The target is a metallophosphoesterase from the FCB group.

Target sequence: MTSQRQVRIAAVGDLHFDSQRRGHLLEMFSVIGREANVLVLCGDLTTHGHANQMEAFVEELQGVDIPIVAVLGNHDFEADEESVLCDILIERGVHVLDGSSVEIEGIGFAGVKGFGGGFGRWALGPFGERIYKEFVQAAIEEELKLETALRTLRTETRVAILHYSPIPDTLKGEPAEIFPFLGSSRLLPPIETYGVDVVFHGHAHIGTPHGLTPGGITVYNVAMSVLEKSTGSPYRIWTTNAPDRRKEA

Starting binder sequence: GALQQFAGRPLRNLDDFPDALREVVRASEKPFTQRDIQELMGVAFALDKLGDPAEAQRRFRAFLRRKDQ

Folding the sequences together gives this model.
Amino acid sequence: MTSQRQVRIAAVGDLHFDSQRRGHLLEMFSVIGREANVLVLCGDLTTHGHANQMEAFVEELQGVDIPIVAVLGNHDFEADEESVLCDILIERGVHVLDGSSVEIEGIGFAGVKGFGGGFGRWALGPFGERIYKEFVQAAIEEELKLETALRTLRTETRVAILHYSPIPDTLKGEPAEIFPFLGSSRLLPPIETYGVDVVFHGHAHIGTPHGLTPGGITVYNVAMSVLEKSTGSPYRIWTTNAPDRRKEA
Amino acid sequence: GALQQFAGRPLRNLDDFPDALREVVRASEKPFTQRDIQELMGVAFALDKLGDPAEAQRRFRAFLRRKDQ
Repeated sequence: MTSQRQVRIAAVGDLHFDSQRRGHLLEMFSVIGREANVLVLCGDLTTHGHANQMEAFVEELQGVDIPIVAVLGNHDFEADEESVLCDILIERGVHVLDGSSVEIEGIGFAGVKGFGGGFGRWALGPFGERIYKEFVQAAIEEELKLETALRTLRTETRVAILHYSPIPDTLKGEPAEIFPFLGSSRLLPPIETYGVDVVFHGHAHIGTPHGLTPGGITVYNVAMSVLEKSTGSPYRIWTTNAPDRRKEA
Repeated sequence: GALQQFAGRPLRNLDDFPDALREVVRASEKPFTQRDIQELMGVAFALDKLGDPAEAQRRFRAFLRRKDQ
């Protein structure tokens, strides 16, 4: 008989940190470090993707001793320094996911930045100018990376971490016309196929905090602004049970 | 028409575009079509993947003029 333990996951995205804000997240992260077993960061950690912004951001994590899992967002790519940003995060001990996965506290995490392209009648097709074809190709590549990451998971509880949204429900509050810039239905089939229990994403700063996939999978928009407005807290706690590996020996 | 008020609005980075787009959608007298969304994706891609605000600005202005027709 496998013992179960409660695992608390804190999730937040779209912090848009820069060096002028040093010290501003220290208390929040300290509380998270005491309250949760895992911290999930859903992209746009920096305002413009500069190395000095990420260096300042990881200093805000100094009070966090729990495991940290992250994806990058579109703002983290803005300065074309994303490989340096990843190195800074990895040196700090953060599990940065980009088509990869990690098992933490008995829970499987798979992650990718994701991309846009839209939903239903707003979905962009690969027609017209080269730039539109390149847009669609970028979205397809993110879908394939997510599928690869999810396929490797072996845990009963499975968490998908994205920056972009896989469903339109969590985008409500934005004009429907901008949904293609906030997510894509291309991200959904891997999530539905591989038994994901929860999805965390960001990017939609005026969206809605909660939705369901067609298959009934819970999706949370954890953009900090959405969470503050809808819940009064800058982050979300999600609680699940996982096998207590220490009791199995 | 109604969208010319946005023609001089600078698009310098990703933060400028979402606000501009929300205002354009609110001000538009015509429903948005698939072509409209495709052209606006070109603006966003120029800002995001190409890092080219001048190209984004050119595309945005062309979109506004066409949509006002």

Every structure here is a computed model of binder and target together, and every binding outcome is a prediction drawn from those models.

## Candidate 1

What happens if the binder takes V to I at position 25, Q to P at position 34 and M to R at position 41?

Prediction: It becomes a much poorer predicted binder, so the starting sequence remains the working design. Originally, V25 touches target E177, Q34 hydrogen bonds to the backbone of target A123, and M41 lies among target L124, F135, P180 and F181. The variant cannot be placed reliably. A charge in that nonpolar patch or a proline in helix 3 could each be costly.

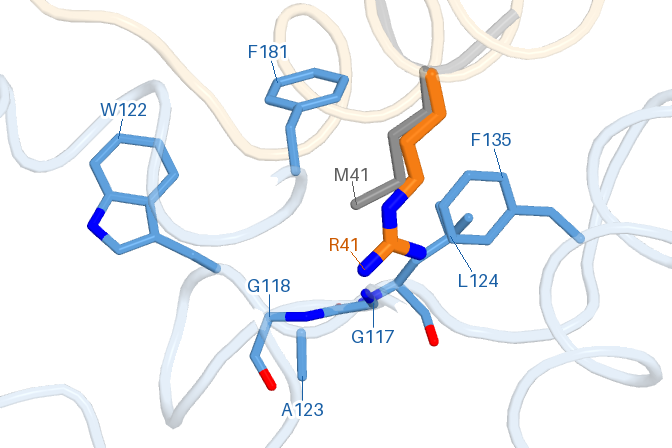
M to R at position 41, overlaid on the earlier pose near target L124, F135 and F181, with the old side chain gray, the new one orange and target residues blue. Dashes in these pictures mark polar contacts in a single prediction; the description keeps to bonds found in a majority of the models.

## Candidate 2

What about R to M at position 22, M to V at position 41 and R to E at position 59?

Prediction: This too is a far poorer predicted binder, with no dependable placement. Binder R22 and R59 form salt bridges with target E174 and E129, respectively. Methionine cannot replace the first, and glutamate may repel the partner in the second. Valine's effect in the nonpolar patch cannot be separated from these changes.

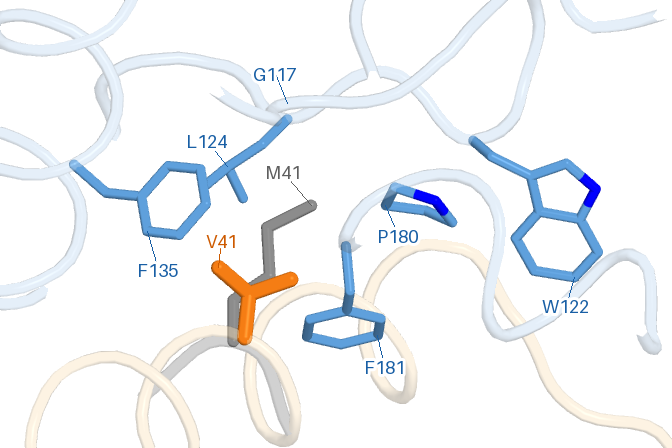
M to V at position 41, overlaid on the earlier pose near target L124, F135 and F181.

## Candidate 3

How does the binder fare with L to N at position 14, D to H at position 15 and Q to L at position 38?

Prediction: It is a poorer predicted binder, and its position on the target is uncertain. In the working design, L14 rests against target N74 and H75, D15 hydrogen bonds to target H75, and Q38 to the backbone of target F127. A leucine side chain cannot make that last bond, which is one possible cost.

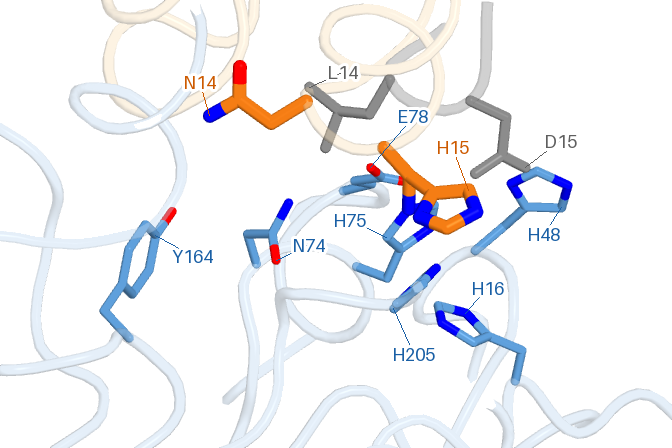
L to N at position 14 and D to H at position 15, near target N74, H75 and E78.

## Candidate 4

What follows from R to E at position 26, M to A at position 41 and E to A at position 55?

Prediction: The result is a better predicted binder and becomes the working design. Of methionine's broad set of contacts, A41 keeps only target F135, while binder I37 now reaches target L124. Positions 26 and 55 have no lasting target contact before or after. A small residue at 41 may let helix 3 settle more comfortably, but the substitutions arrive together and none can claim the gain.

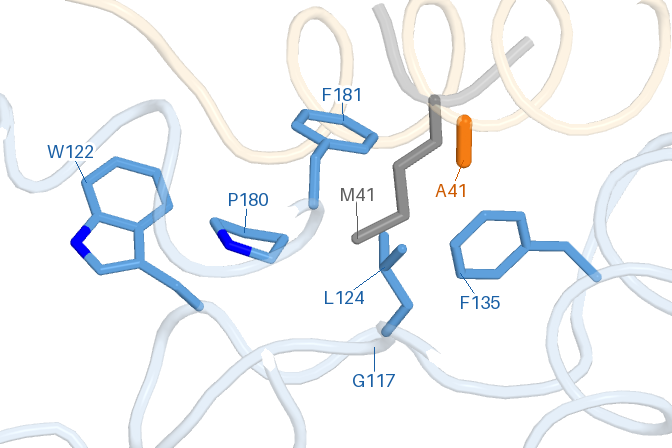
M to A at position 41, near target L124, F135, P180 and F181.

## Candidate 5

What does F to Q at position 17 do on its own?

Prediction: It makes a much poorer predicted binder. F17, in binder helix 2, leans against target F181, and with glutamine there the model finds no trustworthy arrangement. A flexible, polar amide is probably a weak replacement for a hydrophobic ring beside another ring.

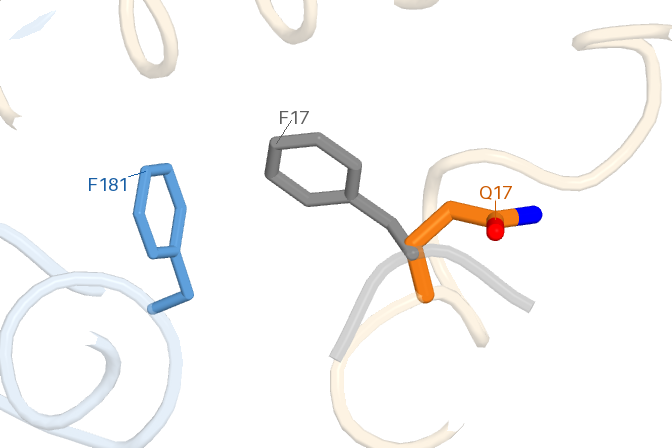
F to Q at position 17, beside target F181.

## Candidate 6

And F to H at position 45, which exchanges one ring for another?

Prediction: Histidine gives a poorer predicted binder. From helix 3, it keeps phenylalanine's contacts with target I131, E134 and F135 and adds a hydrogen bond to E134, while binder K49 loses touch with target F115 and K113. The added bond apparently does not repay putting a smaller, more polar ring on a largely hydrophobic surface.

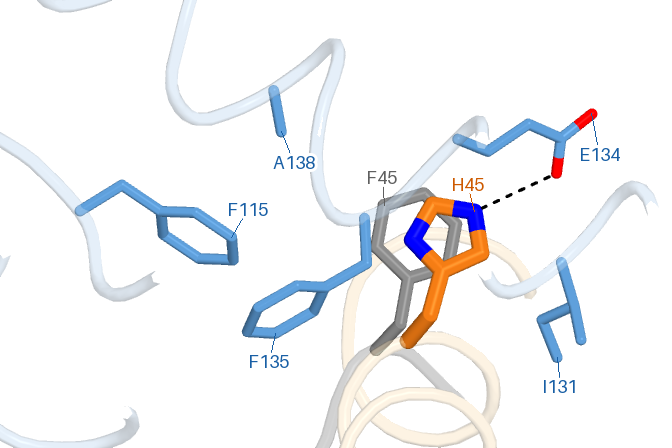
F to H at position 45, near target F115, I131, E134 and F135.

## Candidate 7

What is the effect of R to S at position 22, in helix 2?

Prediction: This candidate is a poorer predicted binder than the working design. Serine still touches target P175 and hydrogen bonds to target E174, but the salt bridge and the contact with target I206 are gone. Arginine's charge and reach both seem useful here.

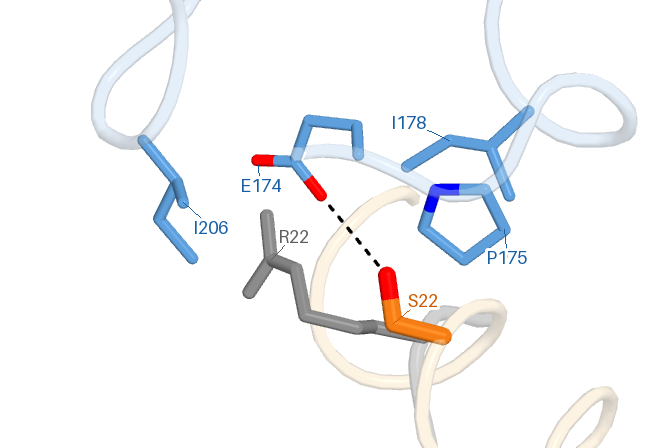
R to S at position 22, near target E174, P175 and I206.

## Candidate 8

What if E to R at position 26 restores the starting residue?

Prediction: The substitution yields a much better predicted binder and is carried forward, along with A41 and A55. Neither residue at 26 makes steady contact with the target, so direct contacts do not explain the gain. Elsewhere, binder L14 picks up target H75 and E78, while R22 loses target P175. Longer-range attraction to acidic target residues is one possibility.

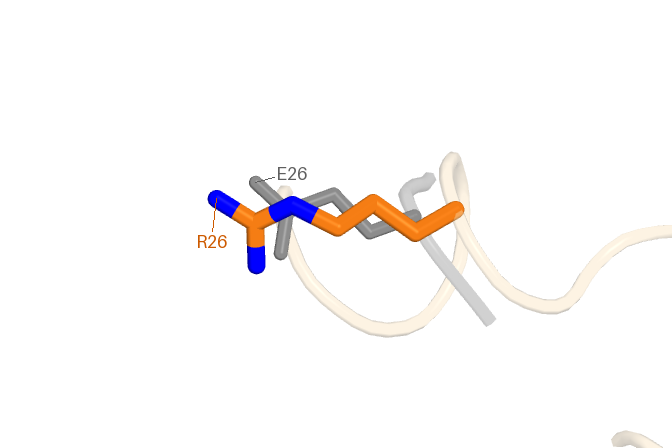
E to R at position 26, with no target residue close enough to draw.

## Candidate 9

How do N to V at position 13 and V to W at position 25 play out?

Prediction: Together they give a far poorer predicted binder. Loop residue 13 moves from target H48 to N74, H75 and E78, while W25 keeps valine's contacts with target P175 and E177 and gains a hydrogen bond to E177. However, binder D15 now lies near target D14 and D44, and repulsion among these acids may outweigh the new contacts.

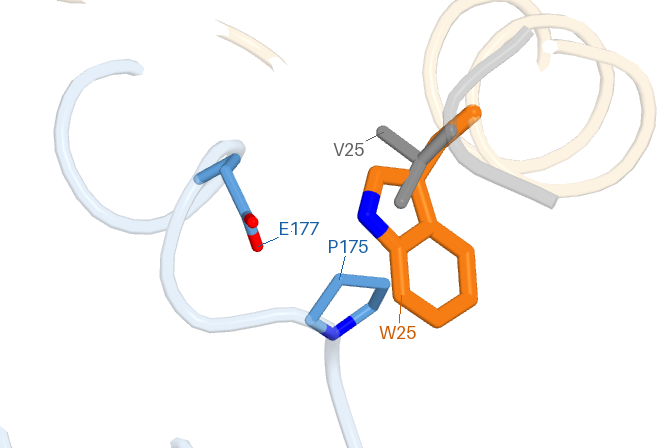
V to W at position 25, beside target P175 and E177.

## Candidate 10

What should we expect from L to S at position 14 with I to Y at position 37?

Prediction: The pair makes a much poorer predicted binder. S14 stays in leucine's neighborhood and adds hydrogen bonds to target N74 and E78. Y37 retains target W122, E177 and P180 but loses L124. Tyrosine may fit this site less well than compact isoleucine, or the binder may miss leucine's nonpolar surface.

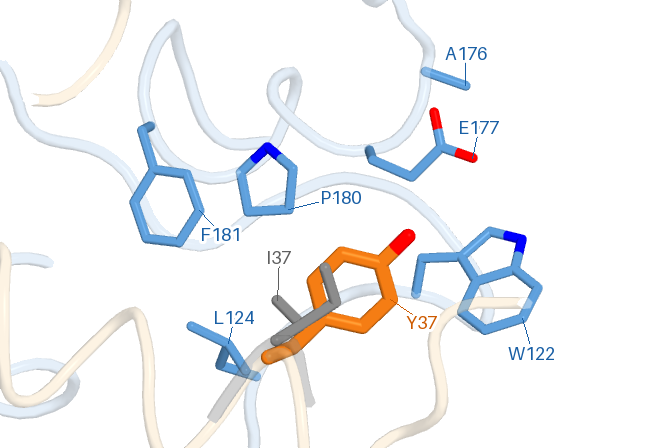
I to Y at position 37, near target W122, L124, E177 and P180.

## Candidate 11

What does Q to P at position 34 do without other substitutions?

Prediction: Proline alone produces a far poorer predicted binder, with no reliable docking. Q34 only grazes target R121, W122 and A123, so lost contacts seem too small an explanation. Proline restricts the backbone and lacks an amide hydrogen, which may disturb the beginning of helix 3.

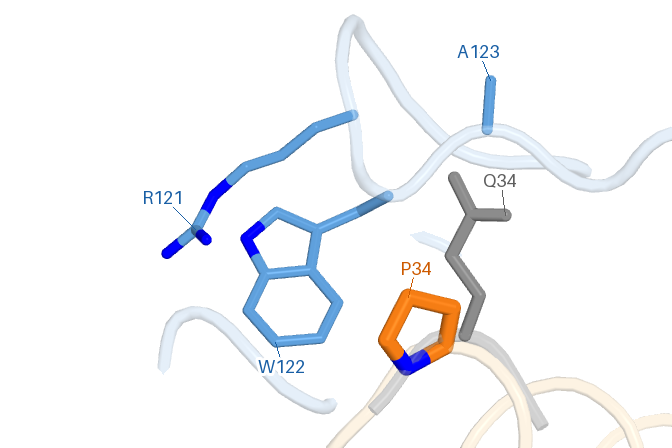
Q to P at position 34, near target R121, W122 and A123.

## Candidate 12

What comes of L to V at position 21 and K to M at position 49?

Prediction: A much poorer predicted binder results, and its placement is unresolved. L21 normally nestles against target I178 and F181, while K49 touches target F115 near the like charge of target K113. Methionine should remove that repulsion, but valine is shorter than leucine and less suited to a helix. Either substitution could be responsible.

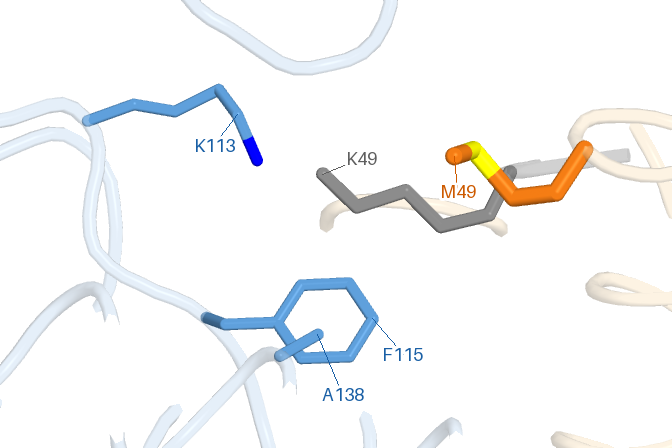
K to M at position 49, overlaid on the earlier pose near target K113, F115 and A138.

## Candidate 13

Where do D to H at position 15, Q to R at position 34 and I to Q at position 37 lead?

Prediction: They lead to a far poorer predicted binder that sits differently on the target. H15 trades a hydrogen bond to target H75 for contacts with target H16, H75 and H205. R34 and Q37 hydrogen bond to the target backbone at R121 and E177, respectively. These bonds may not make up for isoleucine's lost packing against target W122, L124 and P180.

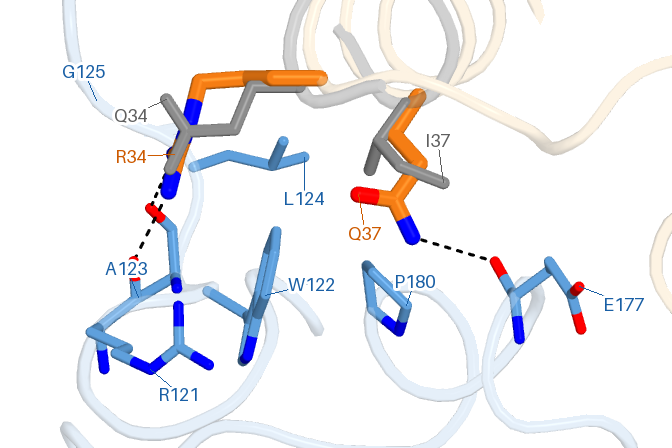
I to Q at position 37 and Q to R at position 34, near target R121, W122 and E177.

## Candidate 14

How about R to Y at position 22 with F to L at position 45?

Prediction: This is a much poorer predicted binder, which the model cannot position with confidence. Tyrosine cannot reproduce the salt bridge to target E174, and leucine offers less surface than phenylalanine to target F115, I131, E134 and F135. Both readings agree with the earlier single substitutions at these positions.

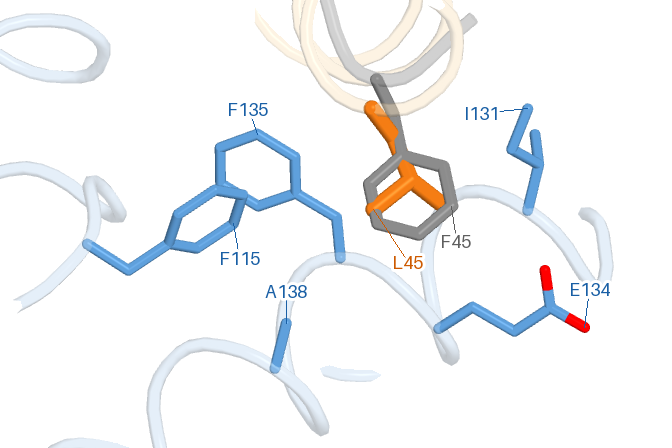
F to L at position 45, near target F115, I131, E134 and F135.

## Candidate 15

What happens with P to L at position 18 and D to E at position 48?

Prediction: The candidate is a better predicted binder, and both substitutions enter the working design. P18 only brushes target I178, whereas L18 lies against target F181. D48 scarcely reaches the target, whereas the longer E48 meets target F115 and hydrogen bonds to target Y164. Elsewhere, binder L14 loses its contacts as N13 bonds to target E78. Better reach at either position may help, as may removing proline from helix 2.

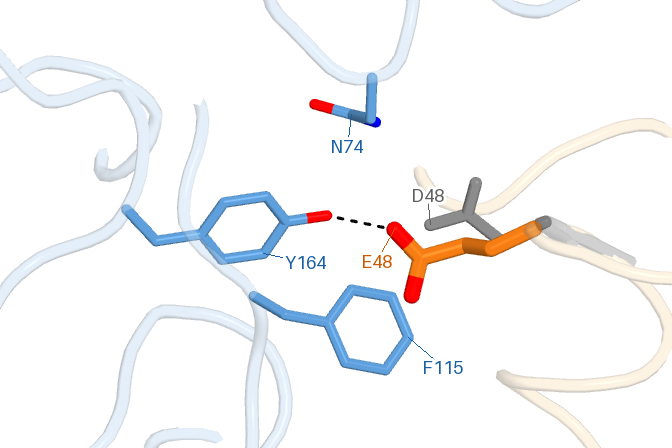
D to E at position 48, near target N74, F115 and Y164.

## Candidate 16

What is the outcome of R to L at position 22, Q to L at position 38 and E to R at position 48?

Prediction: The combination is a far poorer predicted binder. The leucines make nonpolar contacts but give up the salt bridge to target E174 and the hydrogen bond to the backbone of target F127. R48 leaves target F115 and Y164 for F77. Losing these well-matched polar interactions together is a likely cause.

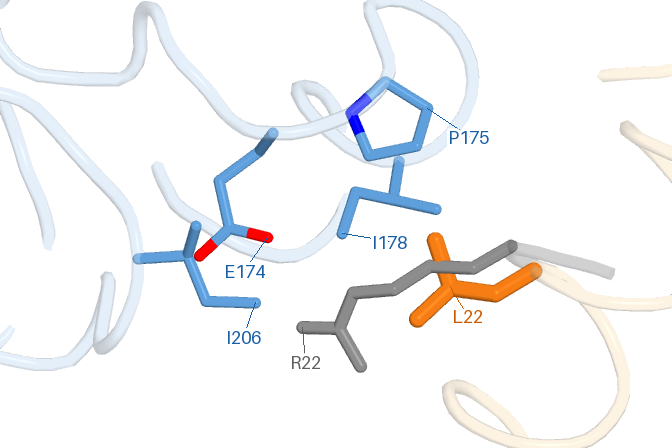
R to L at position 22, near target E174, P175, I178 and I206.

## Candidate 17

How does the binder respond to T to F at position 33, I to V at position 37 and K to M at position 49?

Prediction: It becomes a much poorer predicted binder without a settled placement. Loop residue T33 only skims target W122, so a large ring might crowd that spot. Valine shortens the side chain facing target W122, L124 and P180, and methionine replaces the lysine on target F115. Their separate effects are unknown.

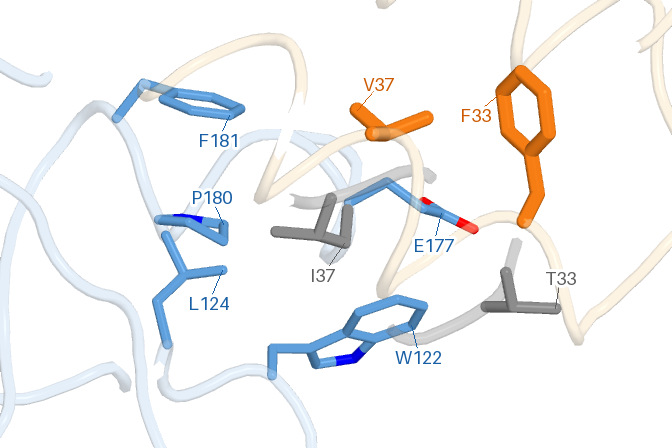
I to V at position 37 and T to F at position 33, overlaid on the earlier pose near target W122, L124 and P180.

## Candidate 18

What do L to N at position 21, R to K at position 22 and Q to A at position 34 bring?

Prediction: They give a poorer predicted binder. K22 preserves the salt bridge to target E174 but loses target I206. N21 keeps target I178 but loses F181, and A34 gives up a hydrogen bond to the backbone of target R121. Keeping the charge at 22 appears insufficient when these other contacts go.

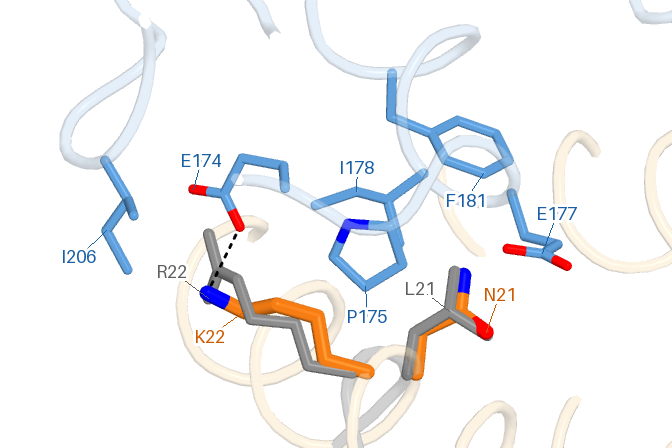
R to K at position 22 and L to N at position 21, near target E174, I178, F181 and I206.

## What the target wants

The best design overall is candidate 15, a much better predicted binder than the start. It carries P to L at position 18, M to A at position 41, D to E at position 48 and E to A at position 55.

Final sequence: GALQQFAGRPLRNLDDFLDALREVVRASEKPFTQRDIQELAGVAFALEKLGDPAAAQRRFRAFLRRKDQ

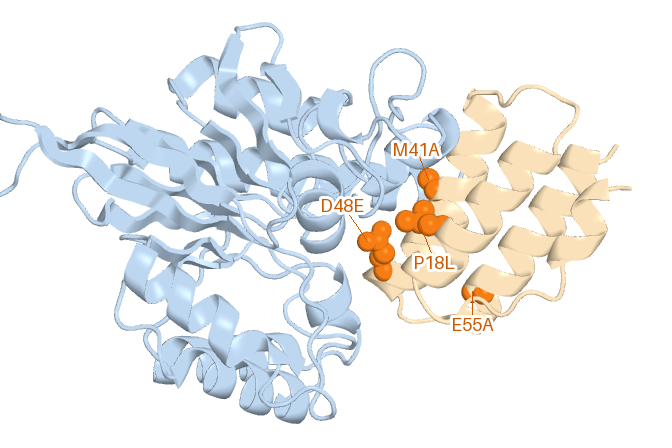
The final complex, with the target pale blue, the binder pale orange and side chains that differ from the start as orange spheres.

The predictions favor hydrophobic cover for target F181, supplied by binder F17, L18, L21, L40 and A44. Along helix 3, they favor isoleucine at 37 against target W122, L124 and P180, a small alanine at 41 beside target F135, and phenylalanine at 45 against target I131 and F135. Single substitutions support F17 and F45 directly, while the evidence at 18, 21, 37 and 41 comes from combined changes.

Around that core, the models favor polar side chains that reach specific partners: binder R22 to target E174, R59 to target E129, Q38 to the backbone of target F127, E48 to target Y164 and D15 to target H75. They also strongly prefer arginine to glutamate at 26, despite its lack of steady contact.

The predictions argue against proline at 34, polar replacements in the hydrophobic core and giving up the salt bridges. Several candidates gain hydrogen bonds yet are poorer predicted binders, so a new bond should be weighed against the packing and charge pairing it may displace.